The target is FlhC, a flagellar transcriptional regulator from Alcaligenaceae, and the chain shown may be one domain of it. In bacteria that carry it, FlhC works with its partner FlhD to switch on the genes for building flagella.

Target sequence: MTEVLVAAGMHTQRPEPRRPRSVAQEGHEIATASKMIELGARLQVVESETRLSHDRLSRLYREILGASAPKGMLPFSVDWYLPWRQNIHATTFVGLFRFFQEEAGCSGPGALIRAYEIYRSNREVRAEPEPVLSFTRAWMLMKFFKSAQLVLAPCVQCPLRFLRHSEDLKVGYVCPLCKPPARSLGVMAKRFRTNNGD

The binder is a nanobody, a single antibody domain that reaches its target mainly through three loops, CDR1, CDR2 and CDR3. Both chains are numbered sequentially from their first residue.

Starting binder sequence: QVQLVESGGGLVQAGGSLRLSCAASGFTYSSYIMHWYRQAPGKEREWVAAIFGGFSGTHYADSVKGRFTISRDNAKNTVYLQMNSLKPEDTAVYYCNVGPLGSYGKEPRYWGQGTQVTVSA

The site on FlhC is mostly helical, with a greasy center and a charged rim. Target residues Leu96, Phe99, Phe100 and Ile118 offer nonpolar surface, while Arg98, Glu103 and Arg114 bring charge. In the starting model, CDR2 covers much of the greasy patch with Phe52 and Phe55, CDR1 reaches toward target residues Pro159 and Leu160 and the tail near Phe192, and CDR3 lies along Leu96, Arg98 and Phe99.

All of this is computation: the structures are models, and every change in binding is a prediction, not a measurement. Each variant is compared with the baseline, the best design so far.

### Trial 1: Ser30Asn + Gly57Asp

Two loops change at once. In CDR1, the side chain of binder Ser30 hydrogen-bonds to the backbone of target Arg191 and Phe192, its own backbone pairs with that of Phe192, and it also rests against Phe192. In CDR2, Gly57 only grazes target Ile118 and Ser121.

Carrying Ser30Asn + Gly57Asp, the complex is predicted to be less stable than the baseline, which stays as it was. The model gives no reliable placement for either new residue. Perhaps the larger Asn fits less well where Ser sat, but the two mutations came together and can't be judged separately.

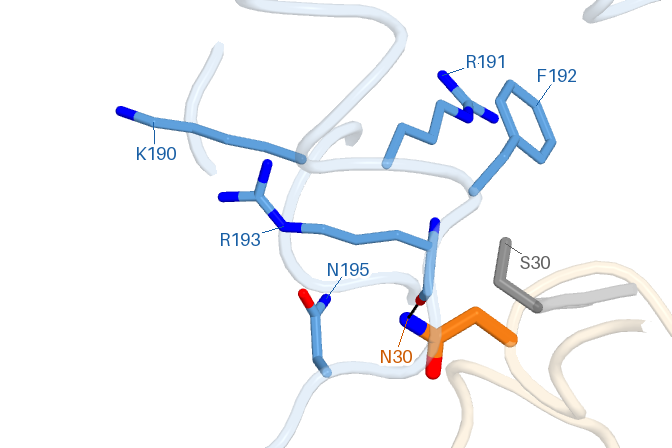
Ser30Asn beside target residues Arg191 and Phe192, with the old side chain in gray, the new one in orange and the target's residues in blue. Here and below, any dashes link polar atoms that lie close in one sampled model; the text goes by what most predictions agree on, which may be fewer bonds.

### Trial 2: Phe52Thr

Phe52 sits in CDR2, in the middle of the greasy patch, touching target Leu96, Phe99, Phe100 and Ile118. The mutation puts a small, partly polar Thr there.

For this target, Phe52Thr is predicted to be strongly unfavorable, and the baseline is unchanged. No trustworthy contacts emerge for Thr52. The likely reason is lost nonpolar bulk, since Thr can't cover what an aromatic ring covers.

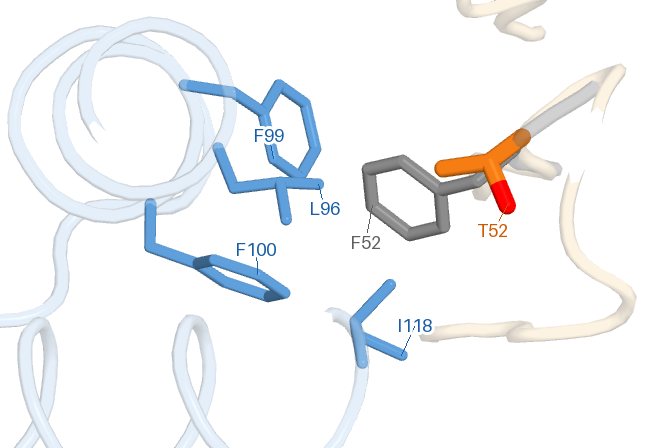
Phe52Thr, laid onto the baseline's pose, facing target residues Leu96, Phe99, Phe100 and Ile118.

### Trial 3: Tyr29Phe

Tyr29, in CDR1, lies against target Pro159 and Leu160. Phe keeps the ring and drops only the hydroxyl.

Introduced into this binder, Tyr29Phe is a predicted setback for binding, so the baseline carries on. The modelled position of Phe29 is too uncertain to interpret. Losing the polar hydroxyl is the obvious suspect, though the baseline shows no hydrogen bond from it to the target, so the contacts leave this result largely unexplained.

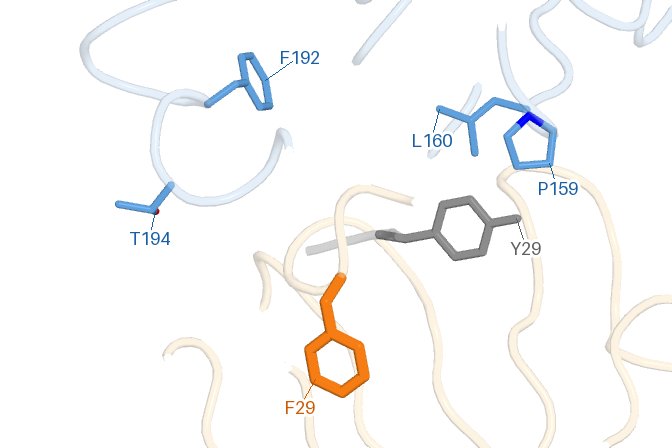
Tyr29Phe near target residues Pro159, Leu160, Phe192 and Thr194.

### Trial 4: Phe55Trp

Phe55 is the second large aromatic of CDR2, touching target Thr92, Leu96, Ile118, Tyr119 and Asn122. Trp is also aromatic, but bigger.

Phe55Trp is worth a look, because it is predicted to impair binding to the target. The baseline stays. The model can't place Trp55 with confidence; a plausible reading is that a spot already filled by Phe has little room for a larger side chain.

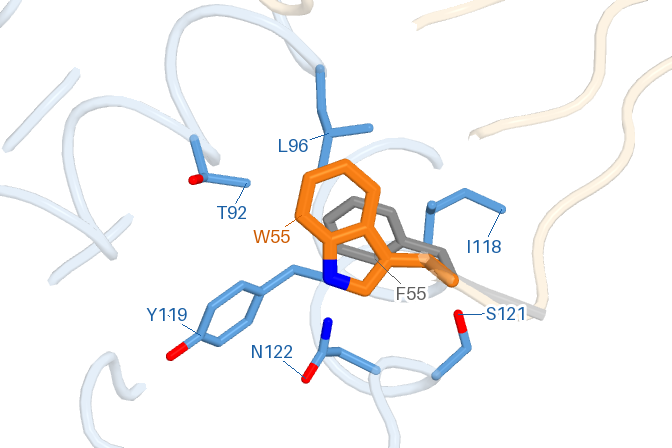
Phe55Trp, laid onto the baseline's pose, among target residues Thr92, Leu96, Ile118, Tyr119 and Asn122.

### Trial 5: Ala50Gly

Ala50, at the start of CDR2, presses its single methyl group against target Phe99. Gly removes that methyl.

With Ala50Gly in place, the complex is expected to be less stable than the baseline, which remains the design to beat. No dependable contacts can be read for Gly50. The loss of a small nonpolar contact with Phe99 probably contributes.

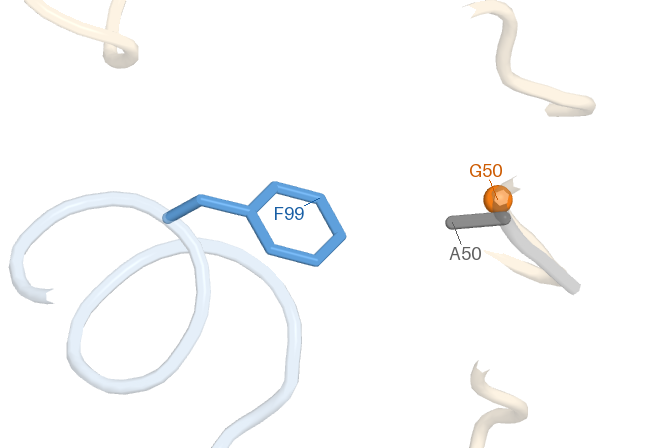
Ala50Gly opposite target residue Phe99.

### Trial 6: Tyr104Phe

Tyr104, in CDR3, lies across target Arg98, Phe99 and Glu103, and its backbone hydrogen-bonds to Arg98. Phe again keeps the ring and loses the hydroxyl.

Against this target, Tyr104Phe is predicted to be unfavorable, and the baseline holds. Where Phe104 would settle is unclear. One possibility is that a large, purely nonpolar side chain sits poorly beside the charges of Arg98 and Glu103.

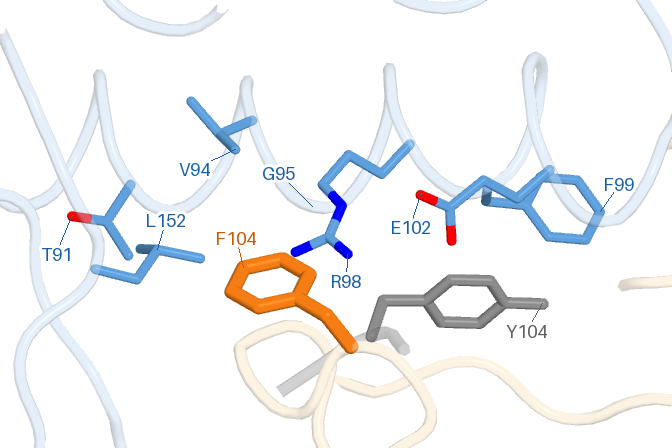
Tyr104Phe near target residues Gly95, Arg98, Phe99 and Leu152.

### Trial 7: Tyr104Ala

The same CDR3 position, with the same starting contacts to Arg98, Phe99 and Glu103, now loses nearly its whole side chain.

Introduced into this binder, Tyr104Ala is a neutral change in predicted binding. With no gain, the baseline isn't replaced. The binder shifts in the model: Ala104 keeps the backbone hydrogen bond to target Arg98, binder Arg109 comes to rest on target Glu103, and Tyr29 lets go of target Leu160. The new Arg109 contact, which pairs opposite charges, may offset part of what the ring gave up.

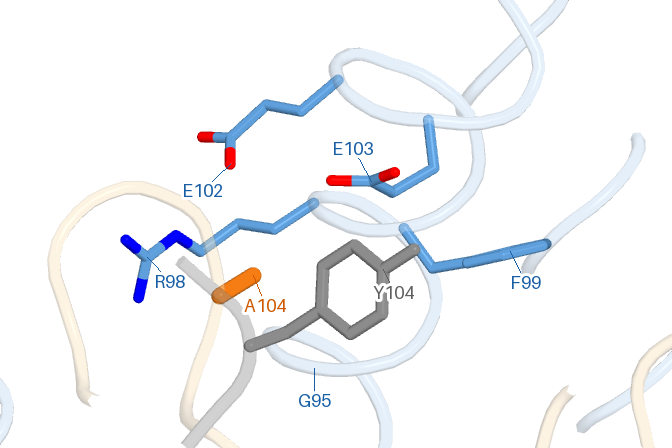
Tyr104Ala beside target residues Arg98, Phe99 and Glu103.

### Trial 8: Phe55Arg

Back in CDR2, Phe55 and its contacts with target Thr92, Leu96, Ile118, Tyr119 and Asn122 give way to a long, positively charged side chain.

Phe55Arg is worth trying on paper, because it is predicted to impair binding to the target. The baseline stands. Arg55 has no clear resting place in the model. Burying a positive charge against nonpolar residues such as Leu96 and Ile118 is likely to be costly.

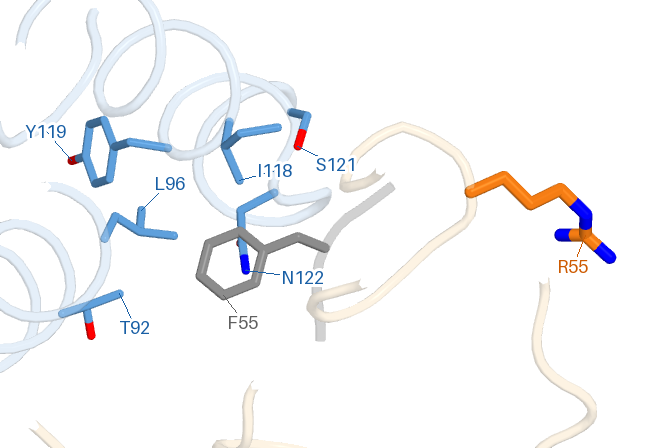
Phe55Arg, laid onto the baseline's pose, facing target residues Thr92, Leu96, Ile118, Tyr119 and Asn122.

### Trial 9: Tyr104Leu

Tyr104 of CDR3, still touching target Arg98, Phe99 and Glu103 in the baseline, becomes Leu, which is nonpolar and has no ring.

Carrying Tyr104Leu, the complex is predicted to be less stable than the baseline, so nothing is carried forward. The model is unsure of Leu104's contacts. Like Phe, Leu brings greasy bulk without a polar group next to Arg98 and Glu103, which may be why both fare worse than the much smaller Ala.

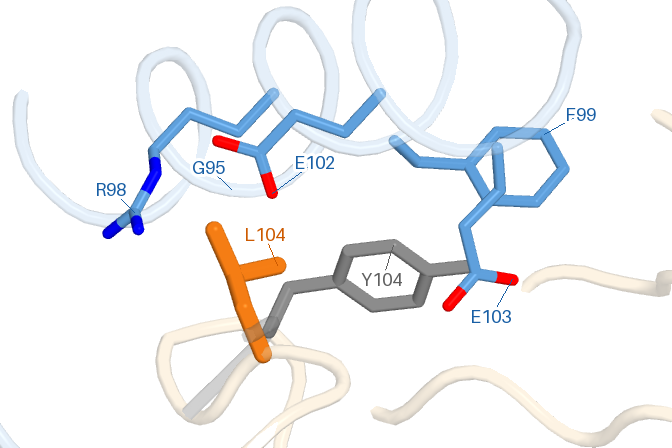
Tyr104Leu beside target residues Arg98, Phe99 and Glu103.

### Trial 10: Gly102Ala

Gly102, in the middle of CDR3, has no side chain and only brushes target Leu152 and Arg161. The mutation adds one methyl group.

For this target, Gly102Ala is predicted to be strongly favorable, and it becomes the new baseline. Ala102 now rests on target Leu160 and Phe162, and the binder shifts. Nearby, Leu101 reaches target Thr92, Tyr104 reaches Gly95, and the side chain of Ser103 hydrogen-bonds to the backbone of Arg161. The added methyl likely helps by giving the loop a nonpolar foothold.

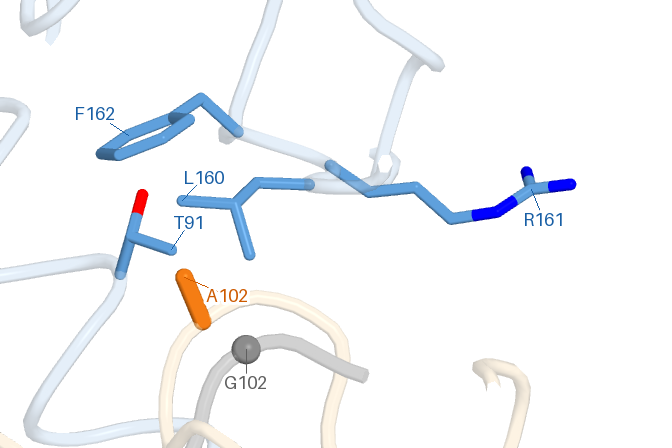
Gly102Ala near target residues Leu160, Arg161 and Phe162.

### Trial 11: Tyr104Phe

The hydroxyl of Tyr104 is removed again, this time in the new baseline, where the residue touches target Gly95, Arg98 and Phe99 and keeps its backbone hydrogen bond to Arg98.

Introduced into this binder, Tyr104Phe is a large predicted setback. The Gly102Ala baseline stays. Phe104 still lies on Arg98 and picks up Leu152, but its contacts with Gly95 and Phe99 and the backbone hydrogen bond are gone. A ring without a polar group again seems ill suited to this charged edge.

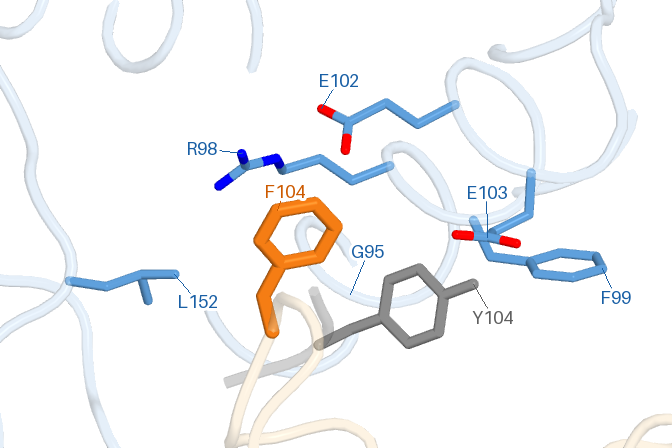
Tyr104Phe among target residues Gly95, Arg98, Phe99 and Leu152.

### Trial 12: Leu101Ala

Leu101, in CDR3, fits against target Thr92, Gly95 and Leu96. Ala is nonpolar too, but much shorter.

Leu101Ala is worth a look, because it is predicted to impair binding badly. The baseline is kept. Ala101 merely skims the same three target residues, and contacts weaken elsewhere: Tyr29 loses Leu160, Phe55 loses Thr92 and His59 loses Phe99. The missing nonpolar bulk is the likely cause.

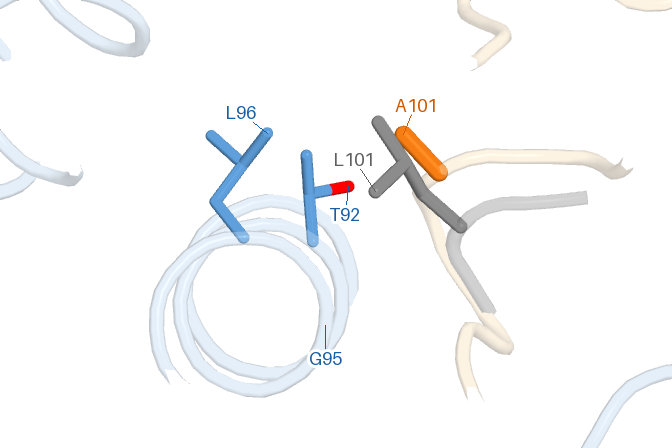
Leu101Ala facing target residues Thr92, Gly95 and Leu96.

### Trial 13: Ser56Asp + Lys106Glu

Both mutations bring in a negative charge. Ser56, in CDR2, makes a backbone hydrogen bond to target Ser121. Lys106, in CDR3, has no lasting contact with the target.

Carrying Ser56Asp + Lys106Glu, the complex is predicted to be more stable than the baseline, and the pair is carried forward. Asp56 keeps the backbone hydrogen bond, rests on Ser121 and forms a salt bridge with target Arg126. Glu106 forms one with target Arg98 and lies against Arg161. Binder Trp47 loses its touch on Ala104. Acids facing arginines are a natural explanation, but the gain belongs to the pair, and neither half was tried alone.

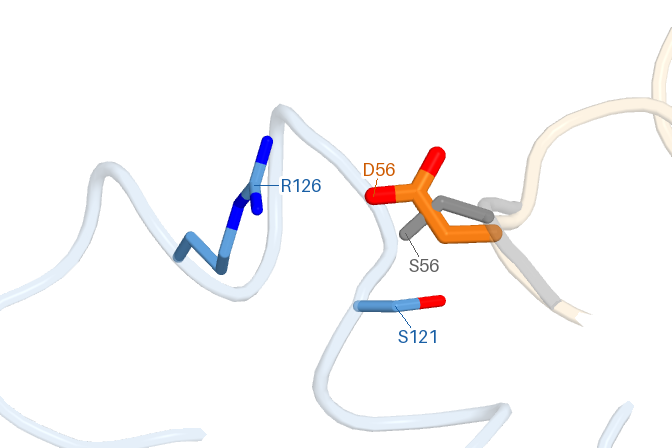
Ser56Asp beside target residues Ser121 and Arg126.

### Trial 14: Ser103Asp

The side chain of Ser103, in CDR3, hydrogen-bonds to the backbone of target Arg161. Asp adds a negative charge at that point.

Against this target, Ser103Asp is predicted to be strongly unfavorable, and the baseline stays. Asp103 does form a salt bridge with Arg161, and Trp47 regains Ala104. In exchange, Asp56 no longer rests on Ser121, His59 loses its hydrogen bond to Arg114, and Pro108 leaves Pro159. The new charge pair apparently doesn't repay those losses.

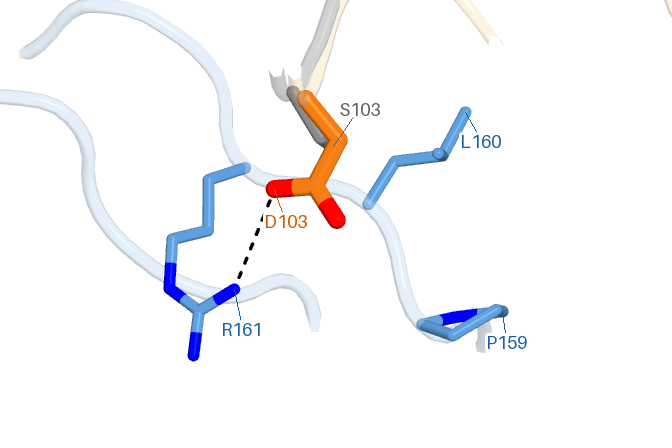
Ser103Asp near target residues Pro159, Leu160 and Arg161.

### Trial 15: Tyr29Ser + Phe55Leu

Two aromatic residues shrink together: Tyr29 of CDR1, which rests on target Leu160, and Phe55 of CDR2, which touches target Thr92, Leu96, Ile118, Tyr119 and Asn122.

Introduced into this binder, Tyr29Ser + Phe55Leu is a large predicted setback, and the baseline is retained. Ser29 has no lasting contact, while Leu55 keeps Leu96, Ile118 and Asn122 but loses Thr92 and Tyr119. Trp47 gains Ala104 and Tyr104 gains Glu103, while Asp56 loses its packing on Ser121. Less aromatic surface is the probable reason, with the blame impossible to divide.

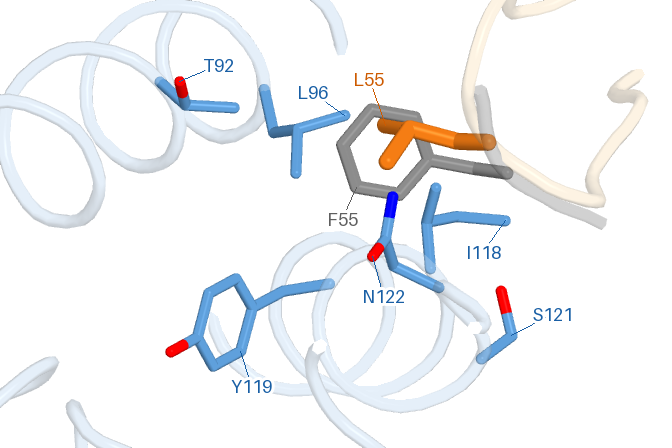
Phe55Leu among target residues Thr92, Leu96, Ile118, Tyr119 and Asn122.

### Trial 16: Phe52Tyr + Pro100Met

Phe52 of CDR2 still covers target Leu96, Phe99, Phe100 and Ile118, and here it gains a hydroxyl. Pro100 of CDR3, which rests on target Leu160, becomes the longer, more flexible Met.

Phe52Tyr + Pro100Met is worth examining, because it is predicted to impair binding severely. The baseline remains. Neither new side chain can be placed reliably. A polar hydroxyl in such nonpolar surroundings may hurt, but the pair can't be untangled.

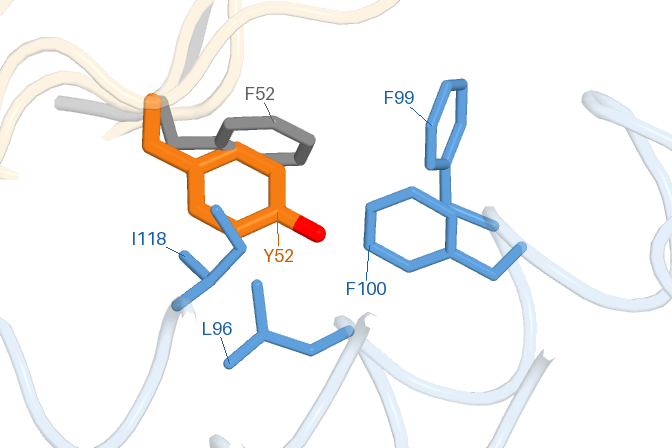
Phe52Tyr, laid onto the baseline's pose, facing target residues Leu96, Phe99, Phe100 and Ile118.

### Trial 17: Tyr29Ile

Tyr29 of CDR1, resting on target Leu160, becomes Ile, which is nonpolar but has neither ring nor hydroxyl.

Carrying Tyr29Ile, the complex is predicted to be much less stable than the baseline, which is kept. Ile29's contacts can't be stated with confidence. Together with Tyr29Phe, this suggests that greasy character alone isn't enough here.

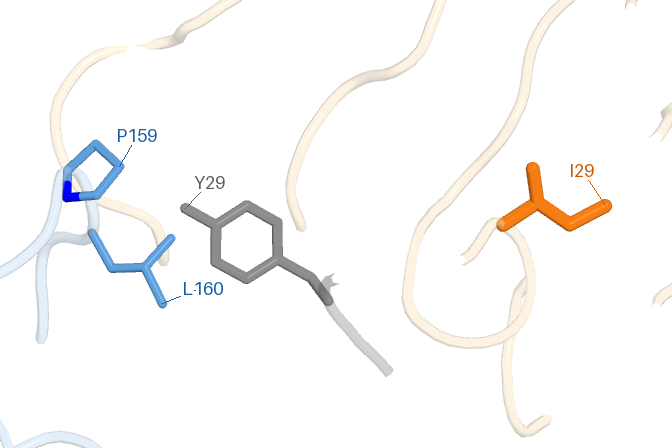
Tyr29Ile, laid onto the baseline's pose, near target residues Pro159 and Leu160.

### The best design

The overall best carries Gly102Ala, Ser56Asp and Lys106Glu, and is predicted to bind far more strongly than the start.

Final binder sequence: QVQLVESGGGLVQAGGSLRLSCAASGFTYSSYIMHWYRQAPGKEREWVAAIFGGFDGTHYADSVKGRFTISRDNAKNTVYLQMNSLKPEDTAVYYCNVGPLASYGEEPRYWGQGTQVTVSA

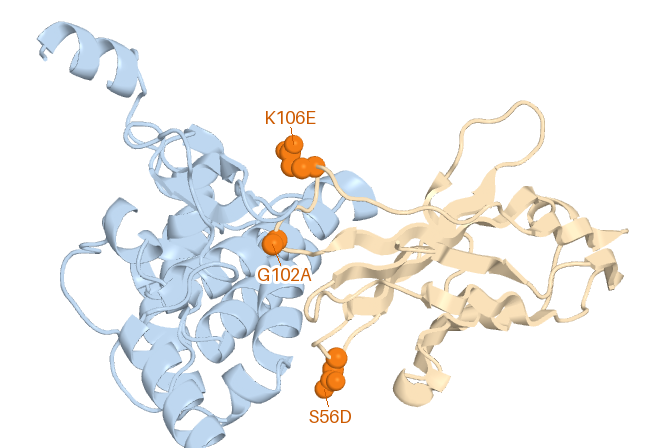
The whole final complex, with the target in pale blue, the binder in pale orange and the side chains that differ from the start as orange spheres.

### What this target wants from a binder

The predictions favor a nonpolar core with acids at its edge. Phe52 and Phe55 carry the center, against target Leu96 and Ile118. At 55, Trp and Arg both do worse, and Leu does too, though only alongside Tyr29Ser. At 52, Thr is a poor swap; Tyr also looks poor, but was tried only with Pro100Met. Leu101 needs its bulk, and Ala50 does better than Gly against Phe99.

In CDR3, a small methyl at 102 suits the surface around Leu160 and Phe162. Near target Arg98, Arg126 and Arg161, acids at 56 and 106 are favored as a pair. That isn't a license to add acids anywhere: Asp at 103 gains a salt bridge and still loses heavily, so Ser is the better choice there.

Tyr29 is best left alone, since Phe and Ile both do worse. Tyr104 calls for more caution. Phe and Leu are disfavored, yet Ala was neutral in the starting design and wasn't retried later, so what to avoid there is greasy bulk without a polar group. As for Ser30Asn and Gly57Asp, the predictions advise only against the combination.